# Editing a minibinder against a MaoC-like domain-containing protein

Our target is a MaoC-like domain-containing protein from Pseudomonadota.

Target sequence: MSNRSLDDLNPGDVFKSYGRTVTETDIVLFTSLAGLKLPIFINEEFAKKHTSFGGRICPGLLTATIAAGMMEEILGPATIAALELTDFKFTVPVRPGDTLRAEITIEGKKNLSDGKRGIMHGRVRLYNQRAEQVFEFSEKLMMRRGRVDDLV

Starting binder: MSISEVRKLLKEALKPEAKYASVKIAFDNASKAKTKEELKDALRKAKFLAENFVGQFGITDESADRFIKIYDELIEKLN

The two are predicted to dock like this:
């Protein structure tokens, strides 16, 4: 994990995540955990018959959850809390076997009066192995300032 | 109408939205169809996306109705 604090982030900075392949196991575990039962998520024959996806697709919220894991590697040690995740745009379907990679653009930050914390505003975009954007959203995180010396 | 003529009509009708995944998928599947029945199937699948995925893949409330109408008209032209 990176040891970046809010002080190391500047508007216009872009950070890139590791790549992560989405698997059928991911979809089965997530749909079971979340109680998702739409046929496009759990019924391979339905998805093949009625859609051109070729089978079940990754639920949009699973893609967002994977994105959160990618952001943890970039920003996690200094992150206190996610304040807002907004403006979700699902632009290309995600299938088992797709490899996703994220980029975050830092759009701004605001220091709190305590001198120890601030709010980061950024835009996150996810791409597949064909460089197609599959998902994007805005993120506001409460973050620590200064040097992150603790665990991670 | 022929497969070739219907594919041309499809591309002309949806050209403004050609950048969106829903339309790219429709174009790709239509280009692979070798029979009228295969092209009808590709169009039915494109229609399913427009009916069920409003808000995703470049489909909006406004565009969804227009896409469905186009797909239905093109399916009819293959009969």
């Amino acid at each position: 994990m990176s040891n970046r604090s809010l002080d190391d982030l500047n508007p216009g900075d872009v950070f890139k995540s590791y790549g992560r392949t989405v698997t059928e196991t991911d979809i089965v575990l997530f749909t079971s955990l979340a109680g998702l039962k739409l046929p496009i998520f759990i019924n391979e024959e339905f998805a093949k018959k009625h859609t051109s996806f070729g089978g079940r697709i990754c639920p949009g919220l699973l893609t967002a959850t994977i994105a959160a894991g990618m952001m943890e590697e970039i920003l996690g040690p200094a992150t206190i809390a996610a304040l807002e995740l907004t403006d979700f745009k699902f632009t290309v379907p995600v299938r088992p076997g797709d490899t996703l990679r994220a980029e975050i653009t830092i759009e701004g930050k605001k220091n709190l009066s305590d001198g120890k914390r601030g709010i980061m505003h950024g835009r996150v975009r996810l791409y597949n192995q064909r460089a197609e954007q599959v998902f994007e959203f805005s993120e506001k995180l409460m973050m620590r300032r200064g040097r992150v010396d603790d665990l991670v | 109408m022929s497969i070739s003529e219907v594919r041309k009509l499809l591309k002309e009708a949806l050209k403004p939205e050609a950048k969106y995944a829903s339309v790219k998928i429709a174009f790709d599947n239509a280009s692979k169809a070798k029979t009228k029945e295969e092209l009808k199937d590709a169009l039915r699948k494109a229609k399913f996306l427009a009916e069920n995925f409003v808000g995703q893949f470049g489909i909006t409330d406004e565009s969804a109705d227009r896409f469905i109408k186009i797909y239905d008209e093109l399916i009819e032209k293959l009969n």

All structures and outcomes here are computed predictions, none confirmed by experiment.

## F48N

The F48N variant is predicted to bind far worse than its parent, the starting design. In the parent, F48 on the binder's third helix rests against target F46, H50 and T51. With asparagine, no reliable binding arrangement emerges, probably because a small polar amide cannot cover that patch as a ring does.

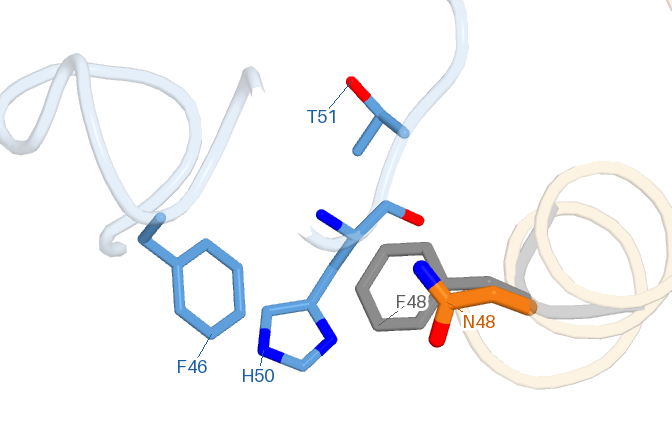
F48N is overlaid on the parent's pose, with the old side chain gray, the new one orange, and target F46, H50 and T51 blue. Throughout, dashed lines are the polar contacts of just the one model drawn; the description keeps to bonds found in a majority of the models.

## F53I

With F53I, predicted engagement fades sharply. The binder's F53 sits in a loop, touching I40, I57 and the target's own F53. Isoleucine is also hydrophobic, yet the variant finds no convincing placement, which suggests that shape and reach matter here.

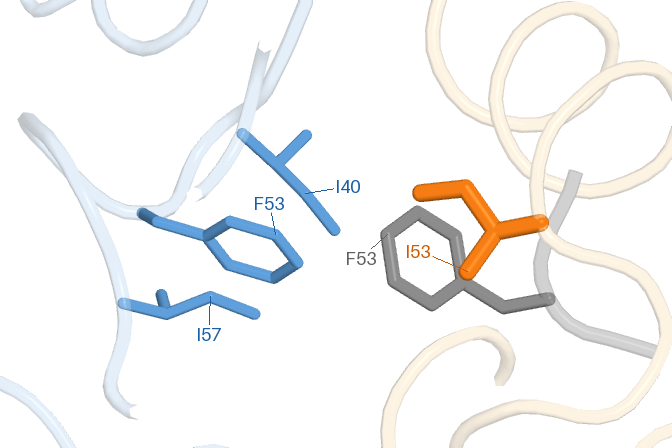
Binder edit F53I appears with target I40, F53 and I57.

## Q56I

The computed effect of Q56I on binding is detrimental. Binder loop residue Q56 lies against target F90, and after the edit the complex becomes uncertain. Glutamine's flexible, neutral side chain may suit that spot better than branched isoleucine.

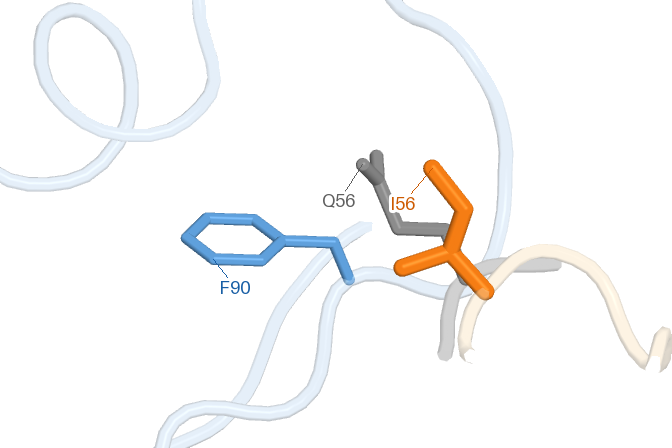
Q56I is shown beside target F90.

## I25M

With I25M, the binder is predicted to bind much more tightly. On its second helix, I25 touches only target P93, while methionine also reaches target S52 and F53. The longer, flexible chain plausibly fills the space between these two target loops.

Elsewhere, binder K45 gains a hydrogen bond to the target's K48 backbone, and binder L49 settles against target T51 and S52, although binder N29 loses its bond to S52. This variant becomes the parent.

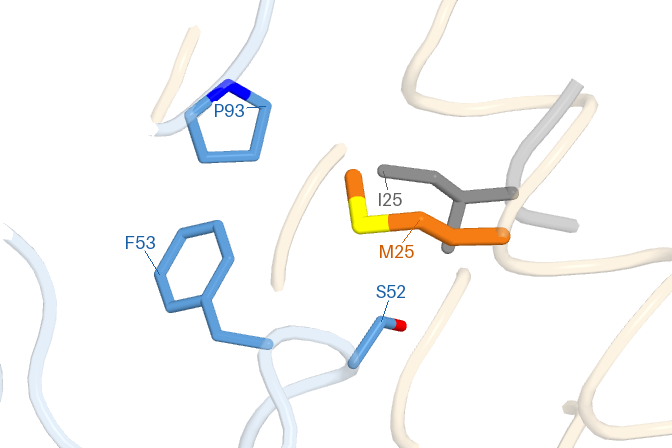
I25M appears with target S52, F53 and P93.

## A46M, F53Y and Q56R

Next come A46M, F53Y and Q56R together, and modelled binding drops steeply. In the parent, binder A46 just grazes target S52, binder F53 meets target I40 and F53, and binder Q56 meets target F90. All three side chains grow, so crowding is possible, but without a dependable structure we cannot single out a cause.

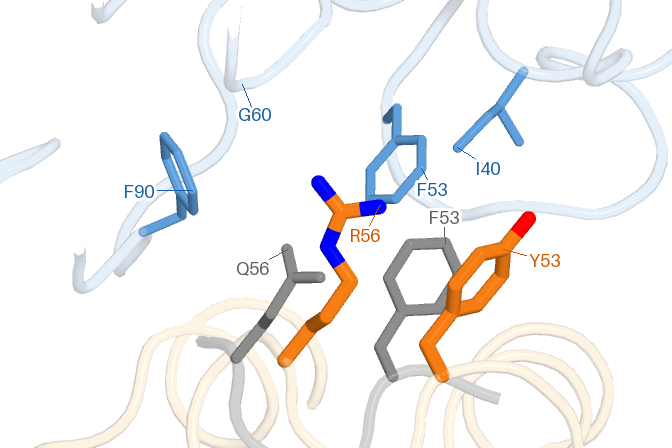
F53Y and Q56R are shown with target I40, F53, G60 and F90.

## L49N

Once L49N is made, the binder is expected to grip more tightly than the parent does. On the third helix, leucine touches target T51, S52 and F53. Asparagine gives up T51 but hydrogen-bonds to the S52 backbone, as binder N29 now does too. These bonds may help, or the target loop may simply sit better without leucine's bulky tip. We carry L49N forward.

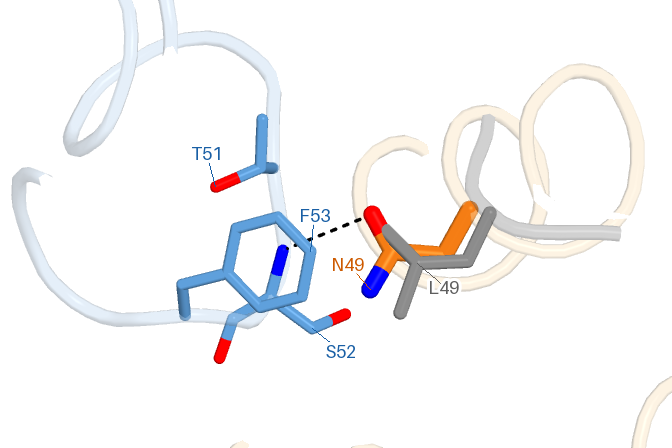
L49N appears with target T51, S52 and F53.

## K24R

The K24R variant is predicted to bind about as well as the parent. Either residue forms a salt bridge from the binder's second helix to target E132, so the two positive groups seem interchangeable. We keep lysine.

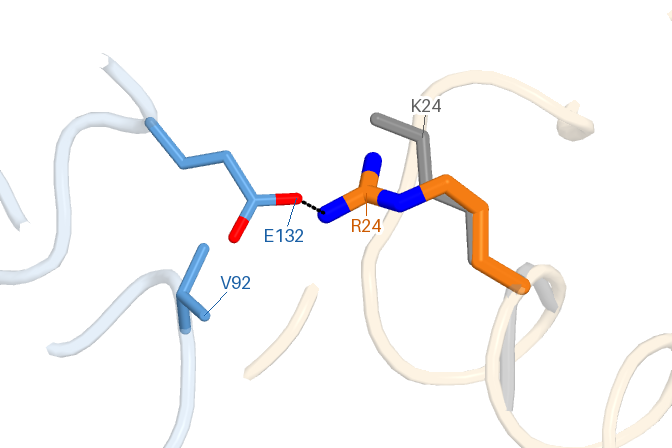
K24R is shown with target V92 and E132.

## F57S

With F57S, modelled engagement weakens greatly. The binder's loop residue F57 nestles among target F53, F90, T91, V92 and P93, and its backbone hydrogen-bonds to that of F90. Serine only brushes F90, T91 and P93, and the backbone bond disappears, suggesting that the ring holds the loop in place. Binder N29 also loses its bond to target S52, and binder Q56 leaves target F90.

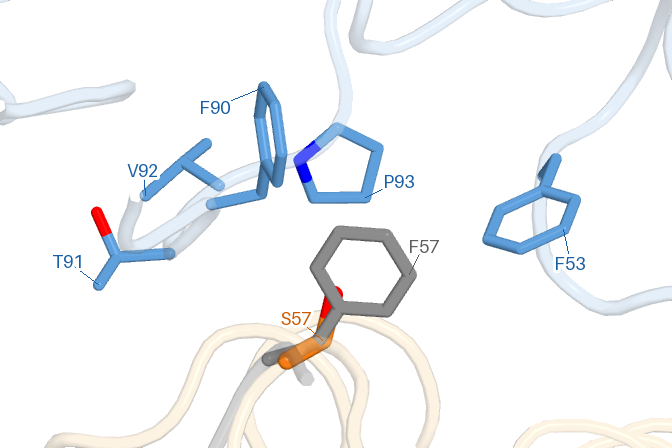
F57S appears with target F53, F90, T91, V92 and P93.

## N29T, A46I and F48L

The predicted effect of N29T, A46I and F48L is strongly detrimental, leaving no well-defined complex. In the parent, binder N29 and the backbone of A46 both hydrogen-bond with target S52, while binder F48 covers target F46, H50 and T51. Disturbing those bonds, losing the ring, or both could be responsible.

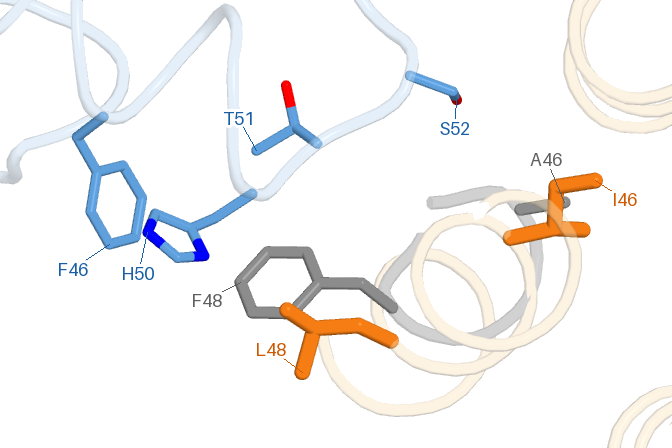
F48L and A46I are shown with target F46, H50, T51 and S52.

## N49M

With N49M, the binder is expected to bind much as before. Methionine regains contact with target T51 while still touching target S52 and F53, but the hydrogen bonds to S52 from binder positions 29, 45, 46 and 49 are lost. Packing by a flexible, unbranched chain may compensate, so those bonds do not look indispensable. The parent keeps N49.

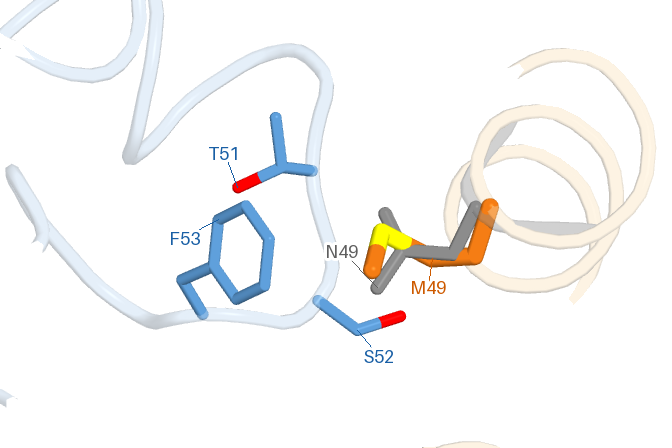
N49M appears with target T51, S52 and F53.

## K45R, F57Y and D61E

Now take K45R, F57Y and D61E together: modelled binding rises. On the third helix, R45 keeps lysine's contacts with target K49, H50, T51 and S52 but loses the bond to the target's K48 backbone. Binder Y57 preserves phenylalanine's packing and its backbone bond with target F90. Binder loop position 61 has no lasting target contact either way.

These contacts do not explain the gain, and no single edit can take the credit. All three pass into the new parent.

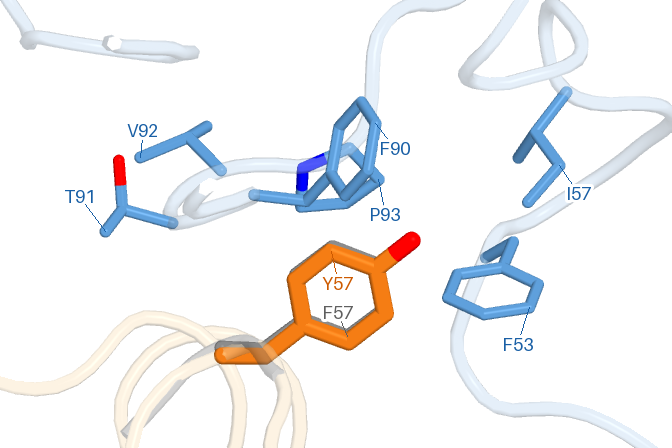
F57Y is shown with target F53, I57, F90, T91, V92 and P93.

## A46M, F48L and N49R

Once A46M, F48L and N49R are made, the predicted grip is far looser than the parent's, and the binder's placement is unresolved. Binder A46 and N49 both hydrogen-bond with target S52 in the parent, and two long replacements may crowd that loop. Removing the binder's F48 ring from target F46, H50 and T51 is an equally plausible cause.

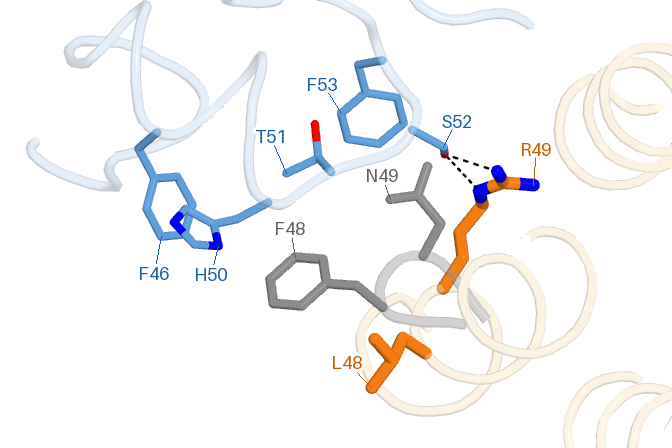
N49R and F48L appear with target F46, H50, T51, S52 and F53.

## N29H

The N29H variant is predicted to bind worse. From the second helix, histidine keeps asparagine's hydrogen bond to the target's S52 backbone and adds packing against that residue. The contacts leave the decline unexplained, a reminder that touching more need not mean fitting better.

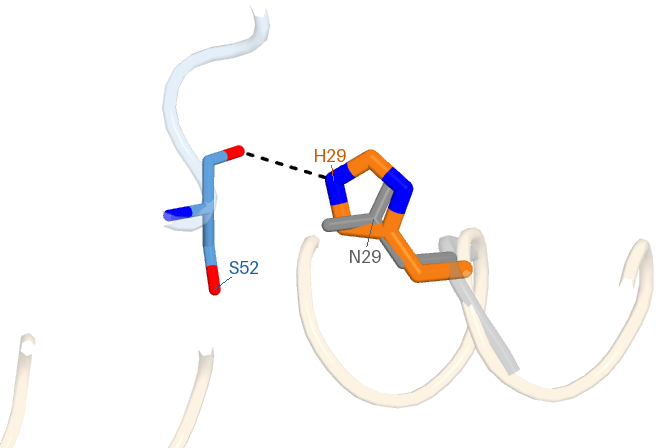
N29H is shown beside target S52.

## M25H, R45N and F48L

With M25H, R45N and F48L, computed engagement falls away sharply, and no trustworthy arrangement remains. Histidine brings polarity to where binder M25 spans target S52, F53 and P93. Asparagine shortens the side chain lying along target K49, H50 and T51, and leucine removes the ring beside target F46. Every variant containing F48L fares badly, though none tests it alone.

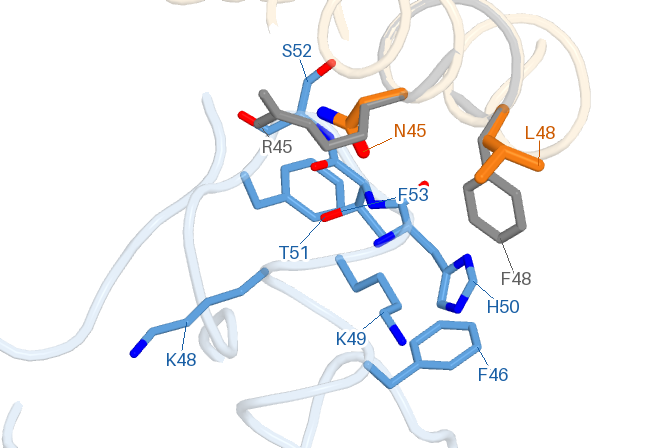
R45N and F48L are overlaid on the parent's pose, with target F46 and K48 through F53.

## R45K, F53L and Y57F

The modelled effect of R45K, F53L and Y57F is very unfavorable. Binder K45 and F57 are restorations and largely resume their earlier contacts. Binder L53 still touches target F53 but no longer reaches target I40. Around target S52, binder positions 45 and 46 lose their backbone bonds, while N49 loses its packing and bonds to the serine's side chain instead of its backbone.

Given the F53I result, losing that phenylalanine is a reasonable suspect, but the reversions may contribute too.

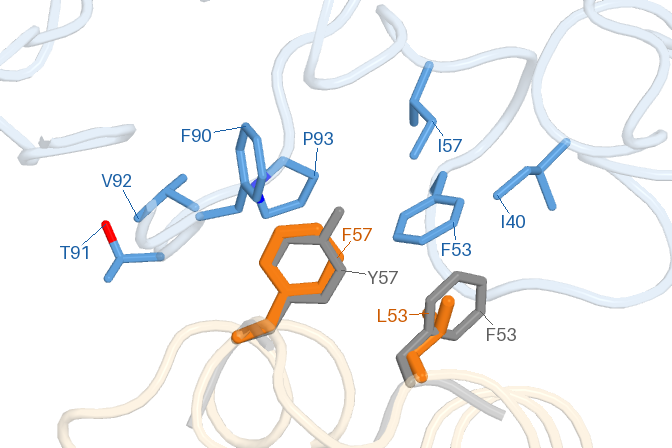
Y57F and F53L appear with target I40, F53, I57 and F90 through P93.

## A21R, M25F and N29M

With A21R, M25F and N29M, the binder is predicted to bind far more loosely. In the parent, these second-helix positions put alanine against target V92, methionine across target S52, F53 and P93, and asparagine at the S52 backbone. Enlarging all three may overfill this face, although the variant gives no clear complex to inspect.

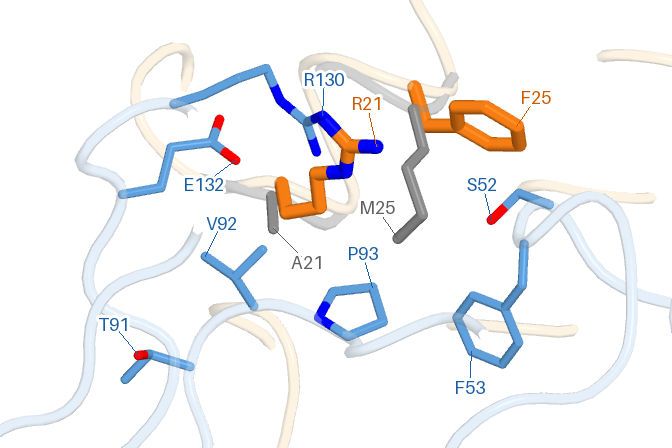
A21R and M25F are shown with target S52, F53, T91, V92, P93, R130 and E132.

## The final design and what the target favors

The best design carries I25M, K45R, L49N, F57Y and D61E. It is predicted to bind far better than the start, with a confidently modelled interface.

Final binder: MSISEVRKLLKEALKPEAKYASVKMAFDNASKAKTKEELKDALRRAKFNAENFVGQYGITEESADRFIKIYDELIEKLN

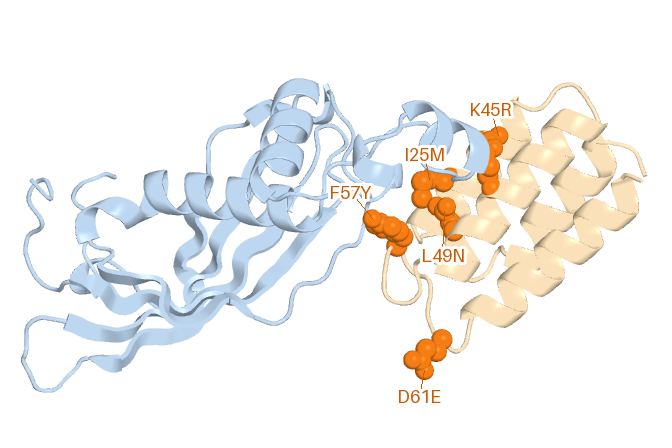
The final complex shows the target in pale blue, the binder in pale orange, and side chains changed from the start as orange spheres.

The predictions favor three aromatic anchors on the binder. Phenylalanine at 48 covers target F46, H50 and T51, and phenylalanine at 53 meets target I40 and F53. Tyrosine or phenylalanine at 57 lies along target F90 through P93, with a backbone bond to F90.

Around these anchors, the predictions favor a flexible methionine at binder position 25 to span two target loops, and asparagines at 29 and 49 to bond with the target's S52 backbone, though methionine does about as well at 49. Long, positively charged side chains suit binder positions 24 and 45, and glutamine is preferred to isoleucine at 56.

They argue against replacing any anchor with a small polar or aliphatic residue, and against histidine at binder position 29. Enlarging binder A21 or A46 also looks risky, although that evidence comes only from combined edits.